The surface we are looking at belongs to the SCAN box domain of mouse zinc finger protein 394. It runs across helices and a connecting loop, with a tryptophan and several leucines in the middle and charged side chains around the rim. Our binder is a three-helix miniprotein of 67 residues.

Here is the target: QNPETSRKQFRQLRYQEVAGPEEALSRLWELCRRWLRPELLSKEQIMELLVLEQFLTILPQELQAYVRDHSPESGEEAAALARTLQRALDRASPQG

And here is the starting binder: MKASSKMSKEELLKYFEEIFKKVEEDGDVEGGFAELLDLFIDFLINGTKEELIEFFDAFDEFLKKRK

Backbone model:
């Protein structure tokens, strides 16, 4: 299975889709393993994936959608994409 | 006593059971997930690659037993 698909499912799991808290935890770890592929990736690669996902998750929705659509492979690439769109949004219609 | 990357497979399975039992008793999913995450991070930082894989394998085994 494509790890990107597992990442999306991990992010999109809703509590109402599971029978209870135990199933929620089990599904989250199942998806986590498929996403991170600990048999293939180094610990450093896994850490980089976690940092990148957290960075994307804290972005405002518009920036997050744009950056994810470009499929960045690193935090540096993700930050550059986010900065570019933020500058464009600030010129067109700044909200704060 | 403390969960760490030094735990054996048997200790891991017992620890997972304790987490899930506590979640069943008080519904604290956030707390249960935080404990699992803390242990995962300890394996990621302080464990060998083989120990990290064993962590994932132990949790998969634990989940199979609950079904």
């Amino acid at each position: 299975q494509n790890p990107e698909t597992s990442r999306k499912q991990f992010r999109q799991l809703r509590y109402q889709e599971v029978a209870g808290p135990e199933e929620a935890l089990s599904r989250l770890w199942e998806l986590c393993r498929r996403w991170l592929r600990p048999e293939l990736l180094s610990k450093e690669q896994i850490m980089e994936l976690l940092v990148l996902e957290q960075f994307l998750t804290i972005l405002p929705q518009e920036l997050q959608a744009y950056v994810r659509d470009h499929s960045p492979e690193s935090g540096e690439e993700a930050a550059a994409l986010a900065r570019t769109l933020q500058r464009a949004l600030d010129r067109a219609s700044p909200q704060g | 006593m403390k969960a760490s990357s030094k735990m054996s497979k048997e200790e891991l399975l017992k620890y997972f059971e304790e987490i899930f039992k506590k979640v069943e008793e008080d519904g604290d999913v956030e707390g249960g997930f935080a404990e699992l995450l803390d242990l995962f991070i300890d394996f990621l930082i302080n464990g060998t690659k083989e120990e990290l894989i064993e962590f994932f394998d132990a949790f998969d085994e634990f989940l199979k037993k609950r079904k």

At the outset, the binder gathers hydrophobic side chains around the target's Leu25 and Trp29, and pairs two aspartates with the target's Arg33. All the structures and binding effects are computed rather than measured, so they may be mistaken.

## Trial 1: L44Q and D57W

The predicted verdict on L44Q with D57W is greatly reduced binding. Beforehand, binder Leu44 rests against target Lys43, Ile46 and Met47, while binder Asp57 forms a salt bridge with target Arg33. Afterwards the binder cannot be placed reliably. Making a hydrophobic contact polar and removing a charge pair could each hurt, and we keep neither change.

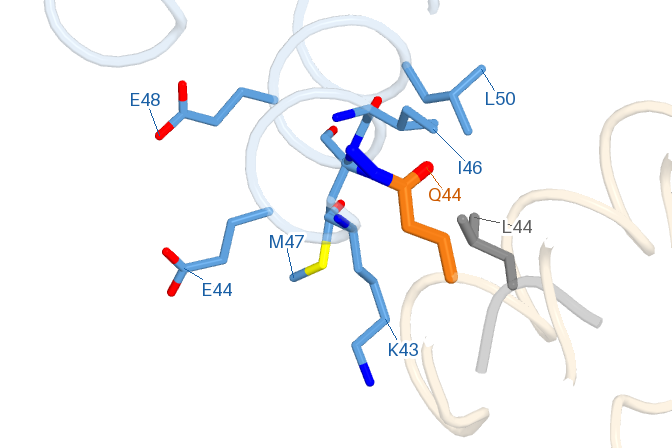
L44Q near target Lys43, Ile46 and Met47, with the old side chain gray, the new one orange and target residues blue. Here and below, any dashes link polar atoms that lie close in one sampled model; a bond that most other predictions lack is treated as absent in the text.

## Trial 2: F40L and L63I

As for F40L with L63I, the binder is predicted to hold the target more tightly. Both positions keep their target partners: Trp29 and Leu50 for position 40, Ser26 for position 63. Elsewhere, binder Phe33 gains target Phe10 and Trp29, and binder Val29 gains target Ala24. Perhaps the whole face settles more snugly. We carry both changes forward.

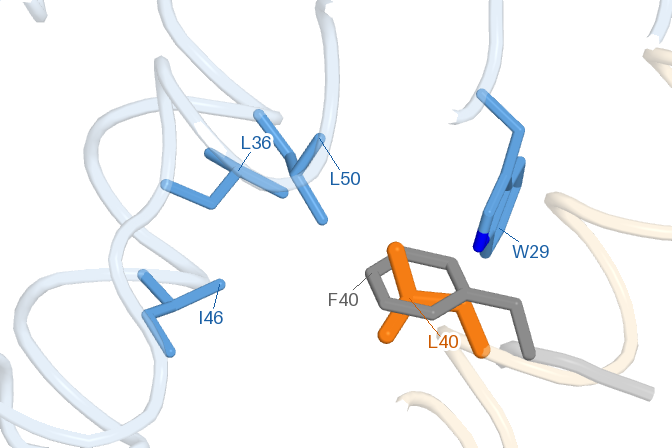
F40L beside target Trp29 and Leu50.

## Trial 3: L36Y

Here's what L36Y does: it leaves predicted affinity about where it was. The tyrosine adds a hydrogen bond to target Trp29 but gives up the leucine's contact with target Leu25, and salt bridges to target Arg33 and Glu22 drop out. Gains and losses may cancel, and the binder keeps Leu36.

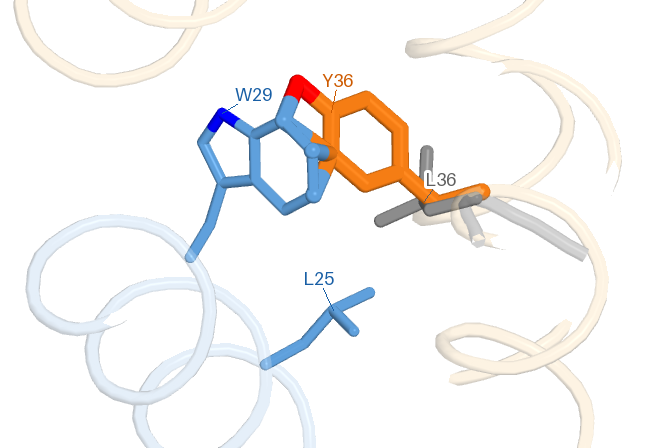
L36Y beside target Leu25 and Trp29.

## Trial 4: K49D

A note on K49D: computed binding goes down. Binder Lys49 hydrogen-bonds to the backbone of target Pro38 and Leu41. Aspartate instead meets target Ser42 and the Lys43 backbone, near the like-charged Glu44. Farther off, binder Phe33 and Leu36 both lose target Leu25, which may be the cost in this design. We set the change aside.

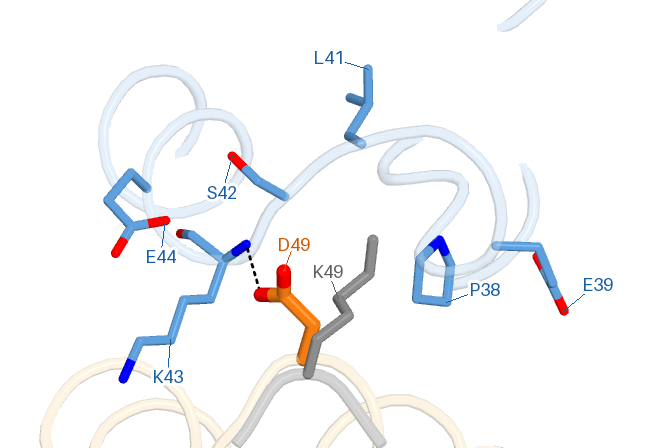
K49D beside target Pro38, Leu41, Ser42, Lys43 and Glu44.

## Trial 5: V29I

V29I seems to leave modelled affinity intact. Like valine, isoleucine touches target Tyr15, Pro21 and Ala24, though it loses Leu25. The extra carbon finds no new partner, so the binder keeps Val29.

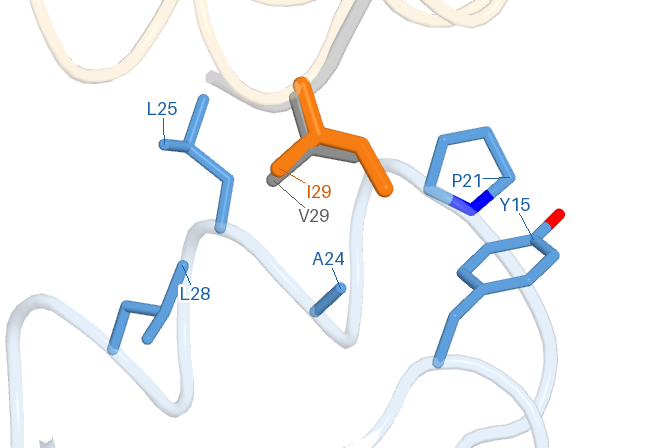
V29I among target Tyr15, Pro21, Ala24 and Leu25.

## Trial 6: Y15F and K49N

With Y15F and K49N, this binder is expected to grip the target less well. Binder position 15 makes no lasting contact either way. Asparagine at 49 trades the lysine's hydrogen bonds for one to the backbone of target Lys43, while binder Leu44 loses its own bond to that residue. We cannot separate the two changes, and both are dropped.

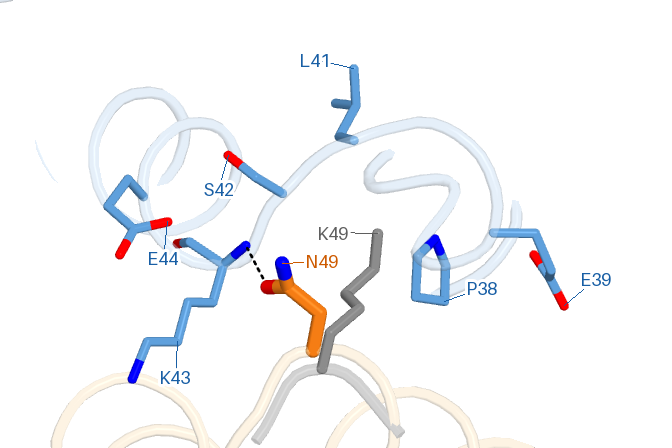
K49N near target Pro38, Leu41, Ser42 and Lys43.

## Trial 7: L40S and F59S

For L40S with F59S, the computed verdict is far weaker binding. In the best design so far, binder Leu40 and Phe59 both lie against target Trp29. With serines there, no dependable arrangement of the complex emerges. Small polar side chains probably leave the ring poorly covered, and may loosen the binder's own core. We discard the pair.

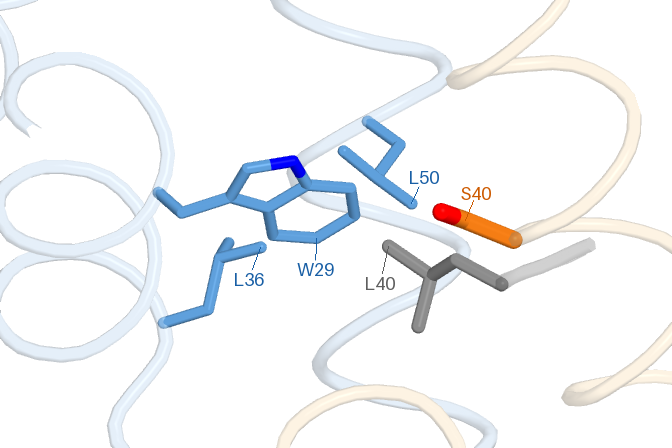
L40S near target Trp29, Leu36 and Leu50.

## Trial 8: L37F and F62V

Turning to L37F with F62V, we get a prediction of tighter binding. Binder Leu37 only grazes target Trp29, whereas the larger phenylalanine reaches target Leu50. Binder Phe59 also picks up target Leu25. Position 62 has no persistent target contact before or after, so the new ring is the tempting explanation, but the pair does not isolate it. Both changes go forward.

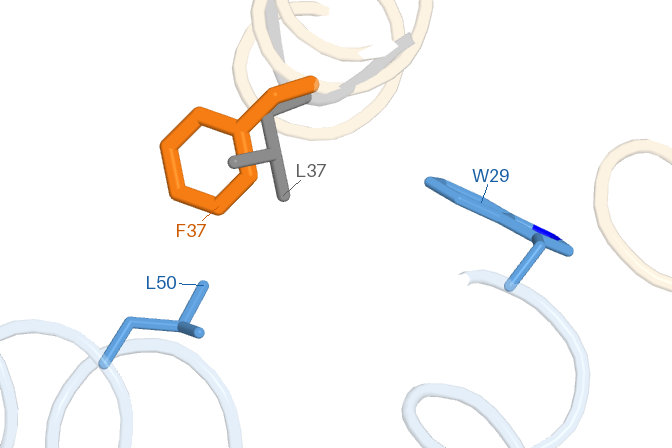
L37F with target Trp29 and Leu50.

## Trial 9: F59L

Here's what F59L does to this binder: it raises predicted affinity. Leucine keeps the contact with target Trp29 and lets go of Leu25. Meanwhile, binder Phe37, Phe20 and Lys49 gain target Trp29, Ser26 and Glu39, respectively. A smaller side chain may let other residues move closer. This becomes the best design so far.

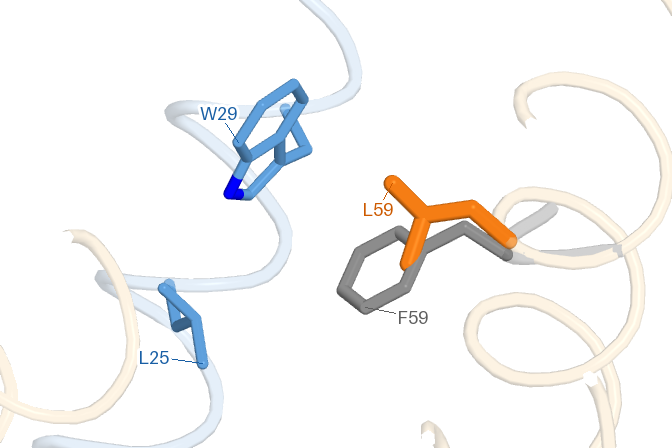
F59L beside target Leu25 and Trp29.

## Trial 10: L36W and L40F

With L36W and L40F, note that modelled binding falls. The new tryptophan keeps target Trp29 but swaps Leu25 for Cys32, and the new phenylalanine touches target Leu36 and Leu50 instead of Trp29. Binder Phe37 loses both its target partners. That suggests crowding by the added bulk, and the leucines stay.

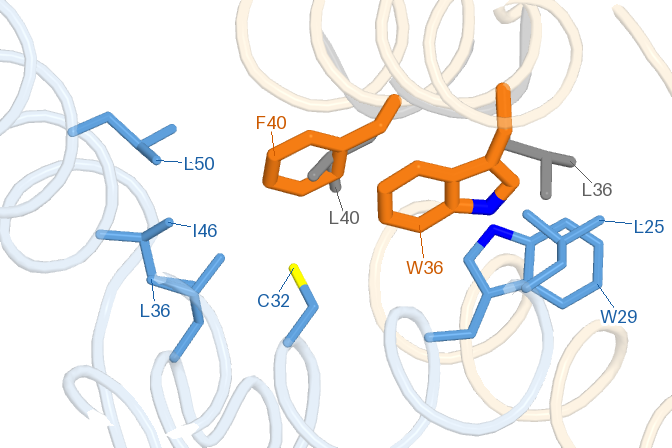
L36W and L40F among target Leu25, Trp29, Cys32, Leu36 and Leu50.

## Trial 11: R66H

R66H appears to leave predicted affinity much the same. Binder Arg66 forms a salt bridge with target Glu22, while the shorter, mostly neutral histidine finds no regular partner. That bridge probably contributes little, as is common where water competes for the charges. We stay with arginine.

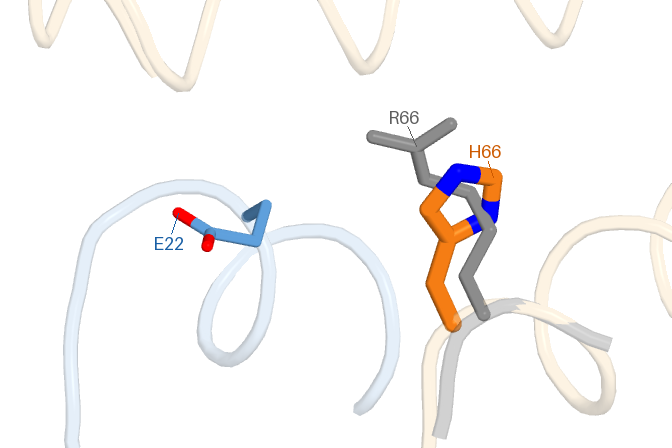
R66H near target Glu22.

## Trial 12: L59V

With L59V, the binder's predicted grip weakens. Valine still touches target Trp29, but binder Phe37 loses that ring, even as binder Ile63 gains it. Contacts with target Glu22 and Glu39 also slip. Since leucine outdoes both phenylalanine and valine, this spot may need reach without too much bulk. The binder keeps Leu59.

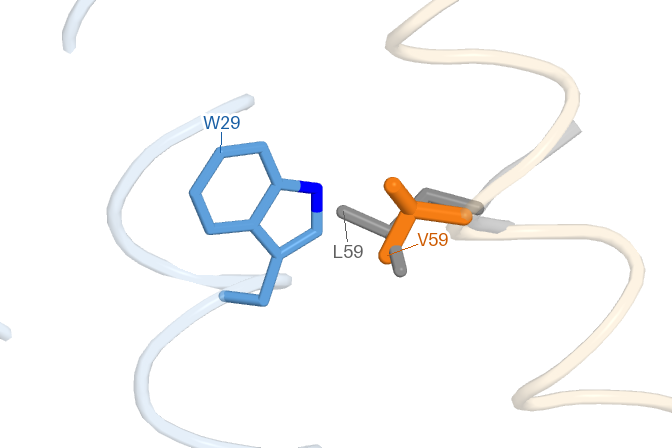
L59V against target Trp29.

## Trial 13: R66K

The predicted verdict on R66K is essentially unchanged binding. Lysine preserves the positive charge and the salt bridge with target Glu22. Histidine fares similarly without that bridge, so the position looks tolerant. Arginine remains.

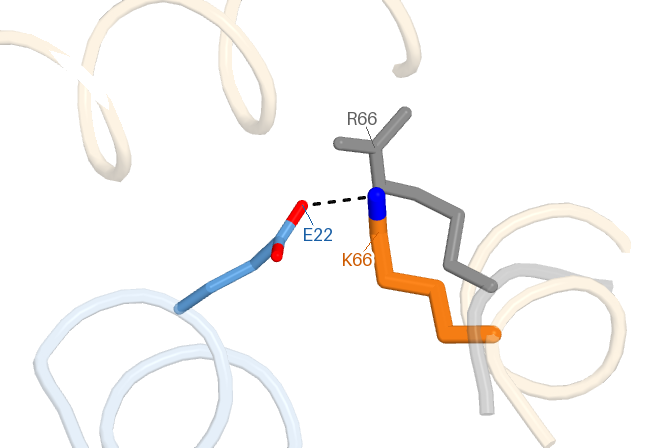
R66K beside target Glu22.

## Trial 14: G27W

As for G27W, it is modelled to bind about as tightly as the best design so far. Gly27, in a binder loop, only brushes target Pro21, whereas tryptophan lies against both target Pro21 and Tyr15. Lost contacts with target Glu39, or the loss of glycine's backbone freedom, may offset that gain. We keep the glycine.

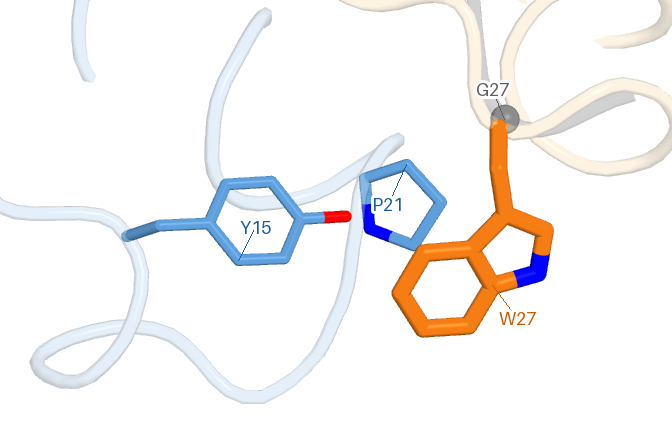
G27W next to target Tyr15 and Pro21.

## Trial 15: L59M and I63Q

Here's what L59M and I63Q do together: they lower computed affinity. Methionine still meets target Trp29, although binder Phe37 no longer does. Glutamine adds a hydrogen bond to the backbone of target Ser26 but loses isoleucine's contact with target Glu30. These more flexible side chains may pack less firmly, with either or both responsible. Neither goes forward.

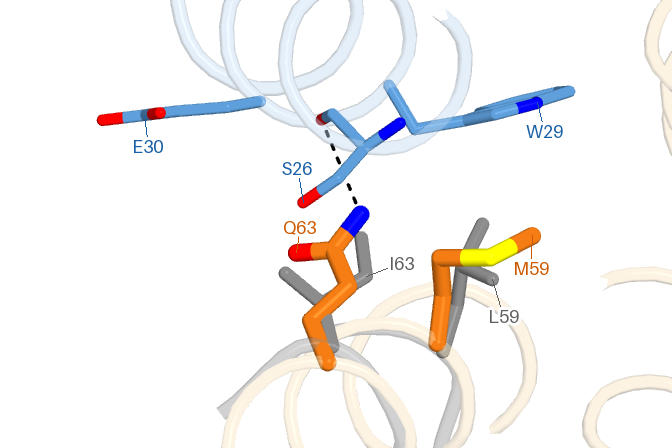
L59M and I63Q with target Ser26, Trp29 and Glu30.

## Trial 16: F37L and G47A

A note on F37L with G47A: predicted binding drops. Alanine in the binder's loop preserves glycine's backbone hydrogen bond to target Lys43. Leucine at 37, however, loses target Leu50 and scarcely reaches Trp29. This fits a useful role for the ring, though alanine could also strain the loop. We drop both changes.

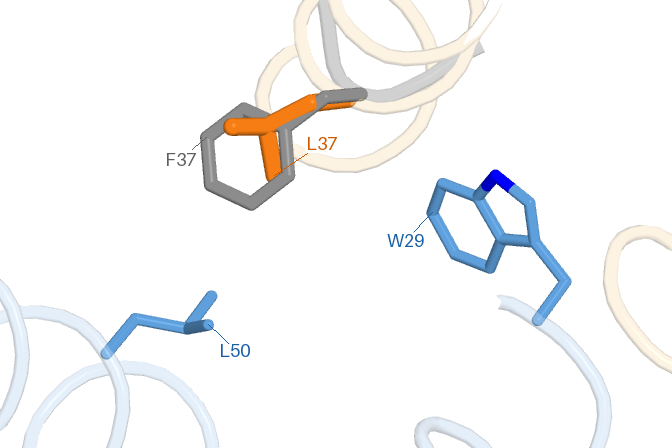
F37L near target Trp29 and Leu50.

## Trial 17: K49D

K49D, now made on the best design so far, seems to enhance predicted affinity. Aspartate again exchanges the bonds to target Pro38 and Leu41 for contact with Ser42 and a bond to the Lys43 backbone, still close to Glu44. Binder Leu52 again gains target Lys43.

So why does the outcome differ from trial 4? This time, binder Phe33 and Leu36 hold on to target Leu25. Perhaps the changes adopted in between let the interface accommodate the shift; the local contacts alone do not explain it. We keep the aspartate.

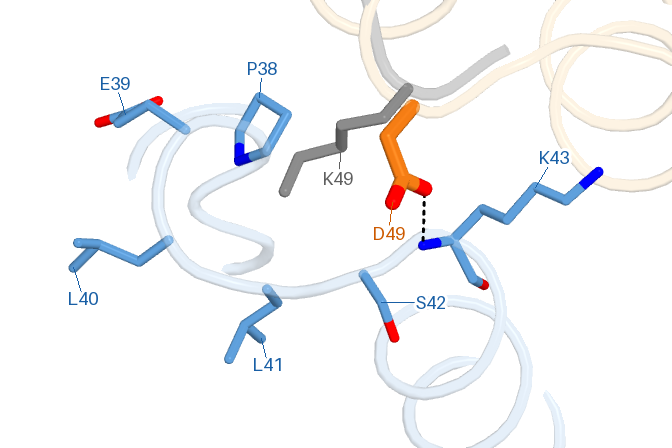
K49D beside target Pro38, Glu39, Leu41, Ser42 and Lys43.

## Trial 18: I41P and D57Y

With I41P and D57Y, this binder is predicted to grip far less well, and its position on the target becomes uncertain. Binder Ile41 makes only glancing contact with target Leu50, but proline there could disrupt the second helix. Tyrosine at 57 removes a charge that pairs with target Arg33. Either could explain the loss, and neither is kept.

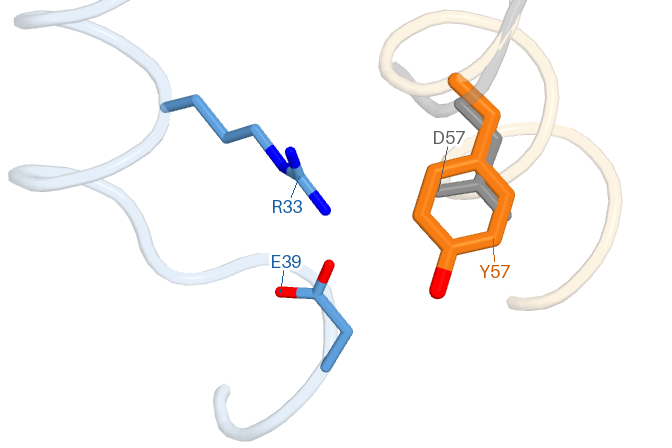
D57Y near target Arg33 and Glu39.

## What this target wants

The best design overall comes from trial 17. It carries L37F, F40L, K49D, F59L, F62V and L63I, and is predicted to bind far better than the start, with a confidently modelled interface.

Here is its sequence: MKASSKMSKEELLKYFEEIFKKVEEDGDVEGGFAELFDLLIDFLINGTDEELIEFFDALDEVIKKRK

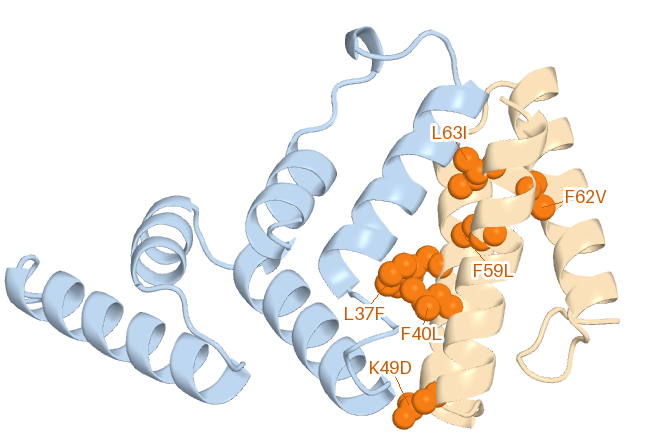
The whole final complex, with the target pale blue, the binder pale orange and side chains that differ from the start as orange spheres.

The predictions favor a closely fitted hydrophobic surround for target Trp29, built from binder phenylalanines at 33, 37, 55 and 56 and leucines at 36, 40 and 59. The evidence on size is cleanest at 59, where single changes favor leucine over both phenylalanine and valine. To one side, binder Phe20, Val23 and Val29 cover the patch around target Pro21 and Leu25, with binder Ile63 on target Ser26 and Glu30. To the other, binder Leu44 covers target Ile46 and Met47.

At the rim, the favored design keeps binder Asp57 and Asp60 paired with target Arg33, though neither is tested alone. Binder Asp49 bonds to the backbone of target Lys43, but helps only in the later design, so a change is worth revisiting once the packing has shifted. The substitutions at binder positions 27, 29 and 66 make little predicted difference.

What should we avoid? Judging from paired changes, the predictions disfavor polar side chains on the hydrophobic face, large rings at 36 and 40 together, and a helix proline combined with the loss of Asp57. They favor side chains that fit alongside their neighbors while keeping target Leu25 and Trp29 covered.